Biochemist: A phenylalanine sits amid the helical surface this antibody Fv is modelled against, with charged residues on either side. The target is a DUF2383 domain-containing protein from Alteromonadaceae.

Its sequence is: MSNDVKQVNKVTDVIAVLRAGADFYEESISEAEHESVKQIFAKMMFEKKAAVEALQPFAIAEQGKKETGESIAVNVRNMYTKLAGMLSFDKEHTYVSQLEEVEDKTLEVIDEALEEDQPEVCARALNEIRSTMQACHDQMKALQELTA

The starting Fv is: VH: DVQLQESGPSLVKPSQTLSLTCSVTGDSISLAPWSWIRKFPGNRLEYMGYVLTDDLTKYNPSLKSRISITRDTSKNQYYLDLNSVTTEDTATYYCANLRNGYWGQGTLVTVSA VL: DIVLTQSPATLSVTPGNSVSLSCRASQSVKMSLHWYQQKSHESPRLLIKYALLRESGIPSRFSGSGSGTDFTLSINSVETEDFGMYFCQQDKEETLTFGGGTKLEIK

Structure prediction before any mutation:
């Protein structure tokens, strides 16, 4: 067996997107009109918080500490969404549309991490989380279409 | 189905170490936080701490000098050691994965001379 | 530590009636508040996570509401199987805490 040790890489980026996404969903719950939409936002928030917890051991391996930062891109989208919602005749759809874009970004960042030659345990965790985030994405895409 | 089962002594003498095992079936313990919680007489629940990896544990500060939570992924088990027990440590002890709401049946441990 | 205060300590109800159980946090936990049921001689059972998400398999008569510091668990049309203890739990801070519980008993 080779003496090369695979390095954890880009997991801190994944955590940052998930953390920012979870906060965005949490703040969006009060902006939703329908109870069913609030339930979906809370579910998305929960799934992202759970994924962050599962990935923190790998962040410690990558950078020596837990990742507590958040994605700038997702946070800028959050701020834009608050402004756009104030100006929109359909605030709920505005939030749903922007949160669906967060799901797209989340999958993109996970896929970038999976392109790295990760340790097997890390790759397995990322793949499991990718599967969950794909389901989140599909649910938000369907919600976006339903509220259009 | 995920199941958790506590095992260990039901009686421990004061000043000894309380040692419990949680056996997990139906899922791997590798990448989730696994907790210990205890319920005192009078229905008060106290979170004791969790283990996530061999190097990542968090403990309730009230227990920090006395508690150790460890795991053995090859046996799919994790463990509680509580040092220097007193009668005030008499409680029902639960292992749990709080993220998913999985709890063991609980085991009553009595600390008595 | 974040203190969770549950009220009332005991709630007597006739089956078929509806009840609300209160949990108040000493500081904001945002949405990080969860509800458990514990019947005699059983382990706790997760009912509601993140203030309002009903856990899979939990009957629709259970619902949660609130955010920040004030939270409510509602049980519409209480059934005889619902009697027991109810606890709130927060995980906003890494030192998780539980409320003192509300006992739901038959009137």
């Amino acid at each position: 067996m080779s003496n090369d040790v695979k390095q954890v890489n880009k997991v801190t980026d994944v955590i940052a997107v998930l953390r920012a996404g979870a906060d965005f969903y949490e703040e969006s719950i009060s902006e939703a009109e329908h109870e069913s939409v609030k339930q979906i936002f809370a579910k998305m928030m929960f799934e992202k918080k759970a994924a962050v917890e599962a990935l923190q051991p790998f962040a410690i391996a990558e950078q020596g500490k837990k990742e507590t930062g958040e994605s700038i891109a997702v946070n800028v989208r959050n701020m834009y969404t608050k402004l756009a919602g104030m100006l929109s005749f359909d605030k709920e759809h505005t939030y749903v549309s922007q949160l669906e874009e967060v799901e797209d970004k989340t999958l993109e960042v996970i896929d970038e991490a999976l392109e790295e030659d990760q340790p097997e345990v890390c790759a397995r965790a990322l793949n499991e989380i990718r599967s969950t985030m794909q389901a989140c994405h599909d649910q938000m895409k369907a919600l976006q279409e339903l509220t259009a | 189905d995920v199941q958790l089962q506590e095992s260990g002594p039901s009686l421990v003498k004061p000043s000894q170490t309380l040692s419990l095992t949680c056996s997990v079936t139906g899922d791997s313990i590798s990448l989730a936080p696994w907790s210990w919680i205890r319920k005192f007489p009078g229905n008060r629940l106290e979170y004791m701490g969790y283990v996530l990896t061999d190097d990542l544990t968090k403990y309730n500060p009230s227990l920090k000098s006395r508690i150790s939570i460890t795991r053995d992924t090859s046996k799919n088990q994790y463990y509680l050691d509580l040092n220097s027990v007193t009668t005030e440590d008499t409680a029902t002890y639960y292992c749990a994965n709080l993220r998913n709401g999985y709890w063991g049946q609980g085991t009553l441990v009595t600390v008595s001379a | 530590d974040i203190v969770l205060t549950q009220s009332p300590a005991t709630l007597s109800v006739t089956p078929g009636n509806s009840v609300s159980l209160s949990c108040r946090a000493s500081q904001s936990v945002k949405m990080s508040l969860h509800w458990y049921q514990q019947k005699s001689h059983e382990s706790p059972r997760l009912l509601i996570k993140y203030a309002l998400l009903r856990e899979s398999g939990i009957p629709s008569r259970f619902s949660g509401s609130g955010s920040g510091t004030d939270f409510t668990l509602s049980i519409n049309s209480v059934e005889t199987e619902d009697f027991g203890m109810y606890f709130c739990q927060q995980d906003k801070e890494e030192t998780l805490t539980f409320g003192g519980g509300t006992k739901l008993e038959i009137k």

Structural biologist: That is target Phe46, which meets VL, while VH lies further along, around target Pro57. Numbering is sequential along each chain, not by an antibody scheme. All structures and effects here come from computation, not experiment.

Biochemist: With VH P33Y, does the binder attach better than before?

Structural biologist: Yes, it is predicted to attach far better, and this becomes the baseline. In CDR-H1, the tyrosine lies against target Glu53, as the proline did. VH Arg99 now also meets Glu53, and VL Leu53 reaches target Phe46. The larger ring may fill space and help settle both chains against the helix.

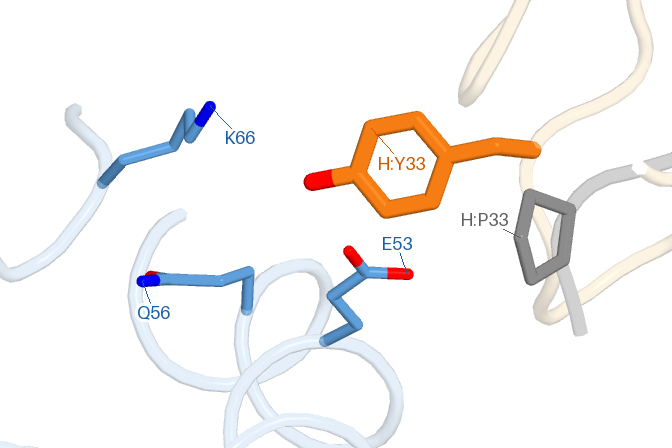
VH P33Y near target Glu53, Gln56 and Lys66, with the old side chain gray, the new one orange and target residues blue. Only one of the repeated predictions is pictured each time, with dashes for its possible hydrogen bonds; the description keeps to bonds found in a majority of the models.

Biochemist: Does VL S32D + VL L52V strengthen or weaken the complex?

Structural biologist: It weakens the modelled complex, so the baseline stands. Ser32 in CDR-L1 only grazed target Glu26, whereas aspartate forms a salt bridge with target Lys49. In CDR-L2, valine keeps Leu52's backbone hydrogen bond to target Gln39 but loses Ala42. VH Leu56 also leaves target Lys66, and VL Met31 leaves target Met45. The lost packing may outweigh the new bridge, though neither replacement is isolated.

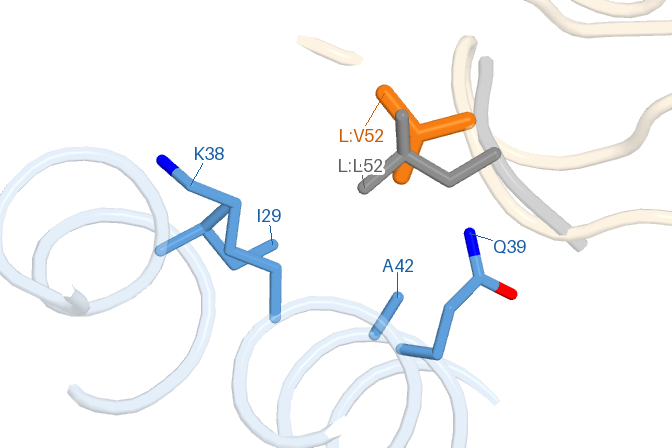
VL L52V with target Ile29, Lys38, Gln39 and Ala42.

Biochemist: How do you rate VH K58Y for affinity: positive, negative or null?

Structural biologist: Null, most likely, by the prediction. Neither lysine nor tyrosine at this CDR-H2 position makes lasting contact with the target, so the ring has little to offer. Lys58 stays.

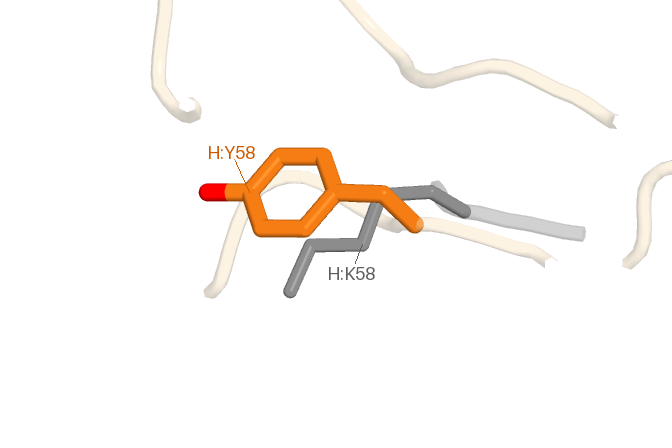
VH K58Y, with no target residue near enough to draw.

Biochemist: Is VL S32P + VL L53T likely to harm binding?

Structural biologist: Yes, it is predicted to be very harmful, and both are dropped. No reliable bound arrangement emerges, so new contacts cannot be read. Ser32 was marginal, but Leu53 in CDR-L2 covered target Ala42, Lys43 and Phe46. Threonine may be too short and polar for that patch, or proline may distort CDR-L1.

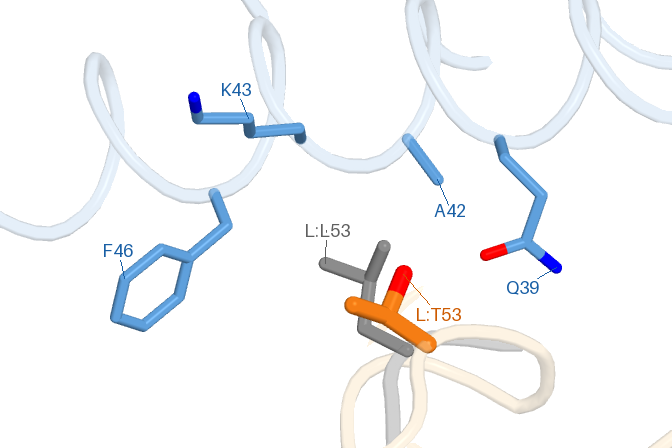
VL L53T, laid onto the baseline pose, with target Gln39, Ala42, Lys43 and Phe46.

Biochemist: Does the binder hold on better after VL M31Y?

Structural biologist: Yes, better in the prediction, and the tyrosine joins the baseline. Like methionine, it makes a backbone hydrogen bond to target Glu26 and rests against Glu26, Ile29 and Met45. Unchanged partners don't explain the gain, though a rigid ring may cover this partly hydrophobic patch better than a flexible chain.

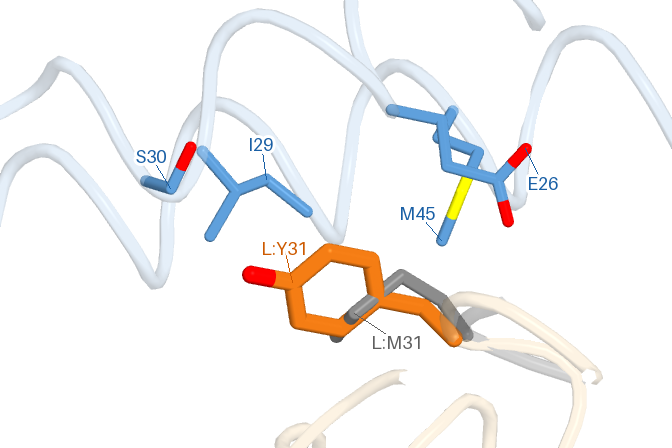
VL M31Y with target Glu26, Ile29, Ser30 and Met45.

Biochemist: Is the complex stronger or weaker with VH L52P?

Structural biologist: It is computed to be weaker, so Leu52 stays. That CDR-H2 leucine sits against target Pro57, and proline loses the contact. Nearby VH Leu56 also comes away from target Ile60 and Lys66, which suggests that the constrained proline backbone shifts the loop.

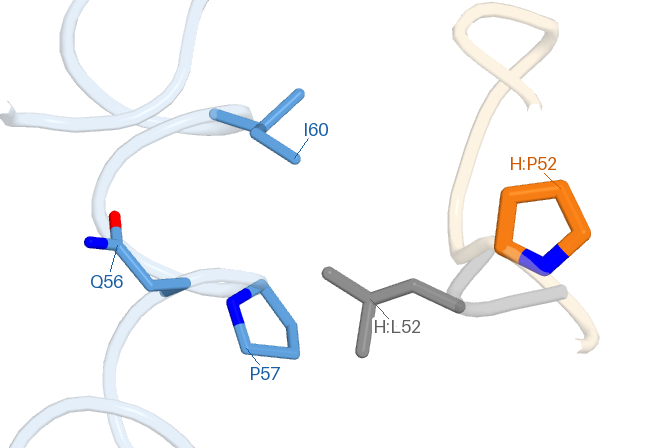
VH L52P with target Gln56, Pro57 and Ile60.

Biochemist: Positive, negative or null for VH L56Y + VL D91S?

Structural biologist: Positive for predicted affinity, and both enter the baseline. VH Tyr56 meets target Ile60 and Lys66, just as leucine did. VL position 91, in CDR-L3, has no persistent target contact as either aspartate or serine. A broader ring or the removal of a charge could help, but the contacts don't say which.

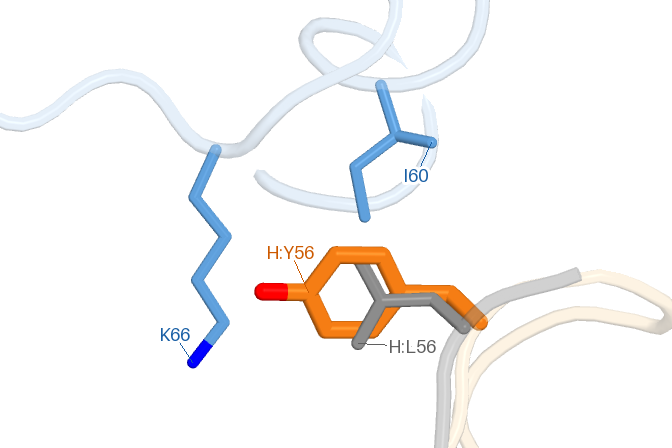
VH L56Y with target Ile60 and Lys66.

Biochemist: Would VH L31I be harmful?

Structural biologist: No, it is predicted to be neutral, and the baseline is unchanged. Leu31 in CDR-H1 nestles against target Pro57 and Phe58, while isoleucine only brushes those and Val121. A snug fit at this hydrophobic edge apparently matters little.

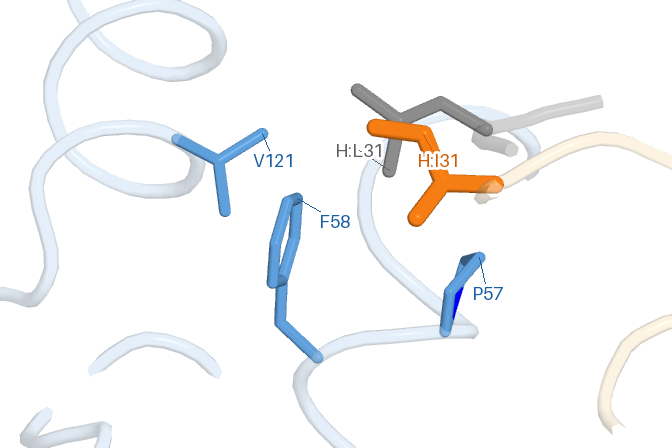
VH L31I with target Pro57, Phe58 and Val121.

Biochemist: Does VH S30T make the binder attach better?

Structural biologist: No, predicted attachment is about as before, so Ser30 stays. This CDR-H1 serine has no regular partner on the target. Threonine adds a methyl group and just reaches target Pro57, probably too lightly to matter.

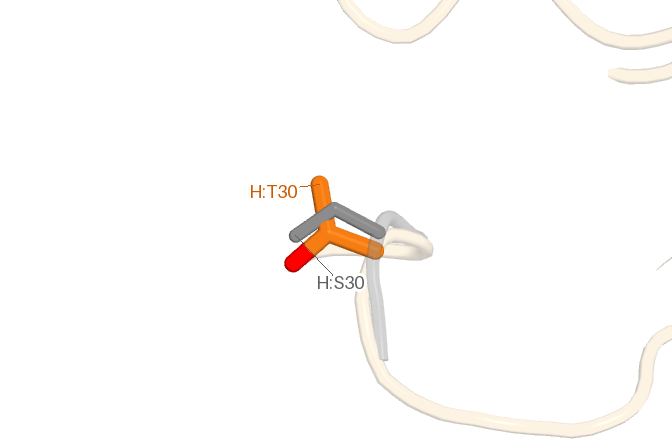
VH S30T, with no target residue close enough to be shown.

Biochemist: Does VH T53V + VL Y50F strengthen or weaken the complex?

Structural biologist: It does neither in the model, and is not kept. In CDR-H2, valine retains threonine's contact with target Pro57 and adds Ile60. In CDR-L2, phenylalanine lies against target Met45, Phe46 and Lys49, as tyrosine did. VH Tyr33 also gains a hydrogen bond to target Glu53. Both replaced hydroxyls seem dispensable, although opposing effects could cancel.

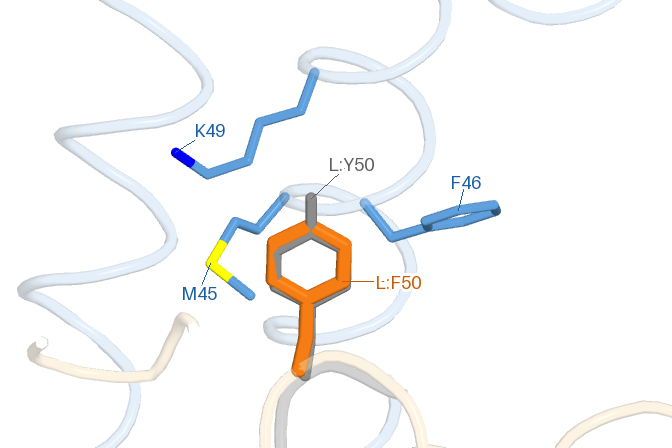
VL Y50F with target Met45, Phe46 and Lys49.

Biochemist: How would you rate VL L52D?

Structural biologist: Strongly negative for predicted affinity, so the leucine remains. It makes a backbone hydrogen bond to target Gln39 and contacts Ala42, whereas the aspartate variant cannot be placed on the target with confidence. Burying a carboxylate against alanine's methyl group would probably be costly. The earlier valine variant also lost Ala42, consistent with a need for nonpolar reach here.

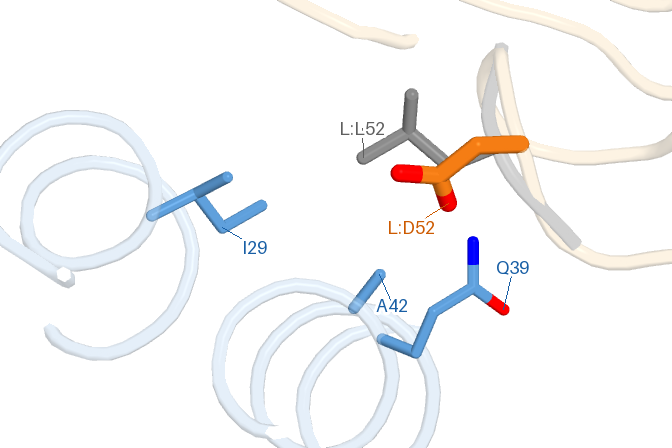
VL L52D, laid onto the baseline pose, with target Ile29, Gln39 and Ala42.

Biochemist: Is VH L31K + VL L52D likely to hurt binding?

Structural biologist: Yes, severely, according to the prediction, and the baseline holds. Again the docked position is unreliable. Lysine might sit poorly where leucine met target Pro57 and Phe58, but VL L52D alone already gives such a result, so the lysine's own effect is unknown.

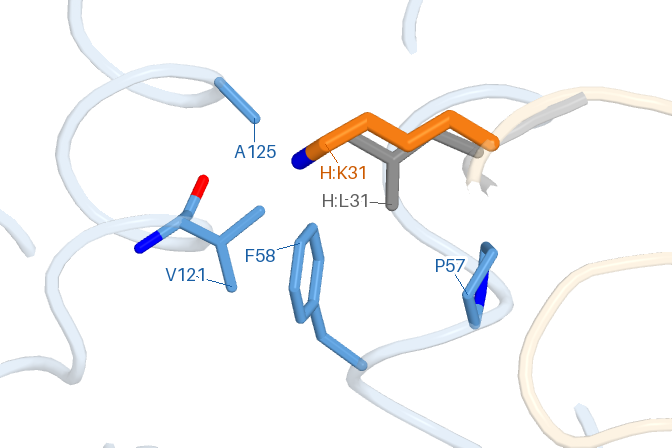
VH L31K, laid onto the baseline pose, with target Pro57, Phe58, Val121 and Ala125.

Biochemist: Is attachment any better with VL E94R?

Structural biologist: No, it is expected to attach less well, so Glu94 stays. That CDR-L3 glutamate forms a salt bridge with target Lys66, on a loop. Arginine finds no stable partner, plausibly because like charges repel. VL Lys30 gains a salt bridge with target Glu27, but VH Leu31 loses target Pro57 and VL Tyr31 loses its packing against target Glu26.

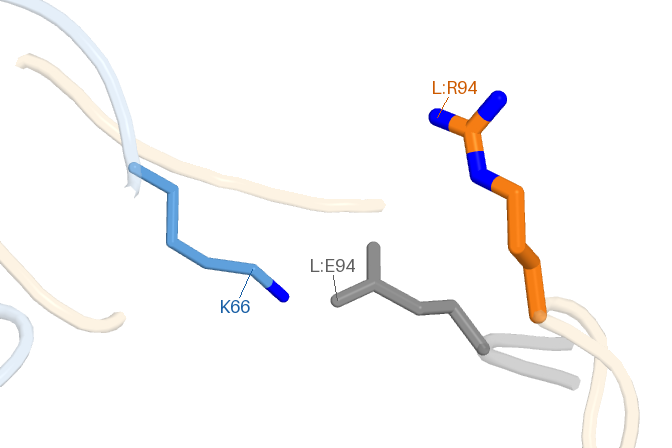
VL E94R with target Lys66.

Biochemist: Does VL Y31F strengthen the complex or weaken it?

Structural biologist: Neither, as modelled, and tyrosine is retained. Phenylalanine keeps the backbone hydrogen bond to target Glu26 and the same fit against Glu26 and Ile29. That suggests the advantage over methionine comes from the ring, not the hydroxyl.

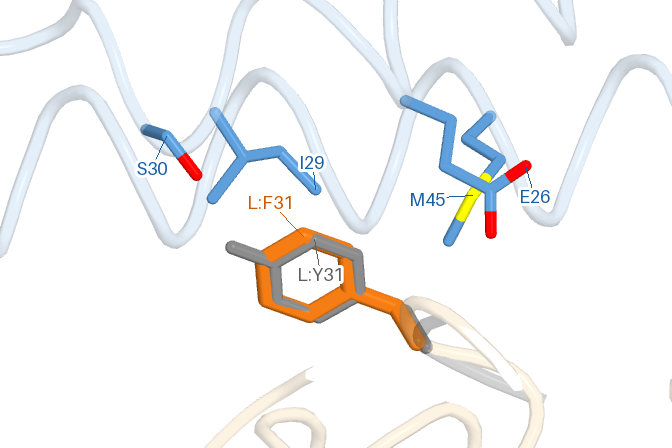
VL Y31F with target Glu26, Ile29, Ser30 and Met45.

Biochemist: Is VH Y56A positive, negative or null?

Structural biologist: Most likely null for predicted affinity, so the baseline keeps Tyr56. Alanine loses target Lys66 and scarcely reaches Ile60, yet there is no clear cost. The ring's contacts therefore seem to add little. The earlier paired gain may owe something to VL D91S, though that replacement never appears alone.

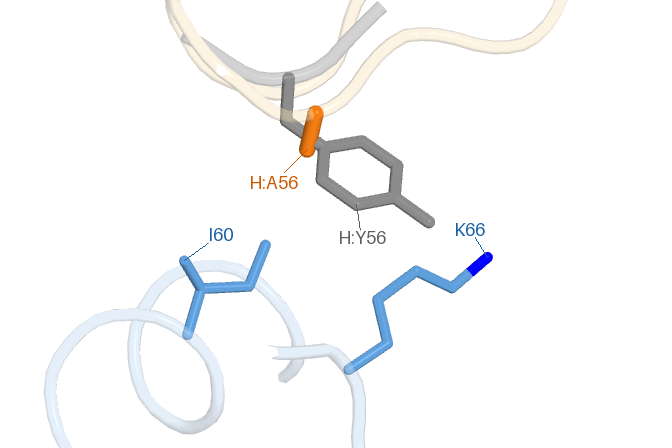
VH Y56A with target Ile60 and Lys66.

Biochemist: Which design comes out best overall?

Structural biologist: The one carrying VH P33Y + VH L56Y + VL M31Y + VL D91S. It is predicted to bind far better than the start, with a confidently modelled interface.

Its sequence is: VH: DVQLQESGPSLVKPSQTLSLTCSVTGDSISLAYWSWIRKFPGNRLEYMGYVLTDDYTKYNPSLKSRISITRDTSKNQYYLDLNSVTTEDTATYYCANLRNGYWGQGTLVTVSA VL: DIVLTQSPATLSVTPGNSVSLSCRASQSVKYSLHWYQQKSHESPRLLIKYALLRESGIPSRFSGSGSGTDFTLSINSVETEDFGMYFCQQSKEETLTFGGGTKLEIK

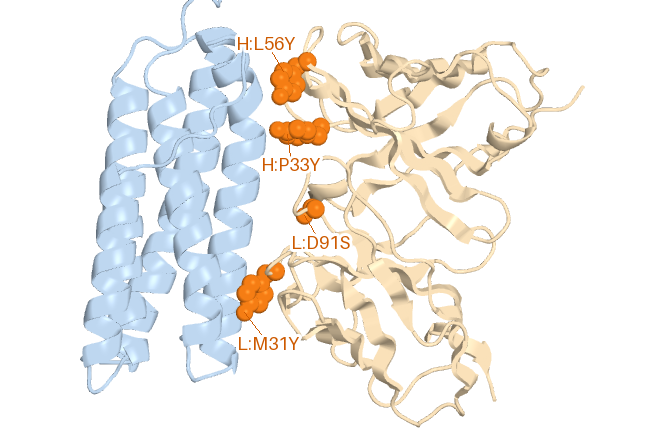
The final complex, with the target pale blue, the binder pale orange and side chains that differ from the start as orange spheres.

Biochemist: So what does this target want from a binder?

Structural biologist: The predictions favor aromatic rings at two places: tyrosine at VH 33, against target Glu53, and tyrosine or phenylalanine at VL 31, against target Glu26 and Ile29. They favor leucine at VL 52 beside target Ala42, and at VH 52 against target Pro57. Target Phe46 is covered by a ring at VL 50 and leucine at VL 53, though neither position is varied alone. For charge, they favor glutamate at VL 94 facing target Lys66, and the final model also pairs VH Arg99 with target Glu53.

VH 30, 56 and 58 look tolerant of the replacements tried, and VH 31 accepts isoleucine. The predictions argue against aspartate at VL 52, proline at VH 52 and arginine at VL 94, as well as the pairs VL S32P + VL L53T and VL S32D + VL L52V. They favor preserving the nonpolar packing along the helices over trading it for a new salt bridge.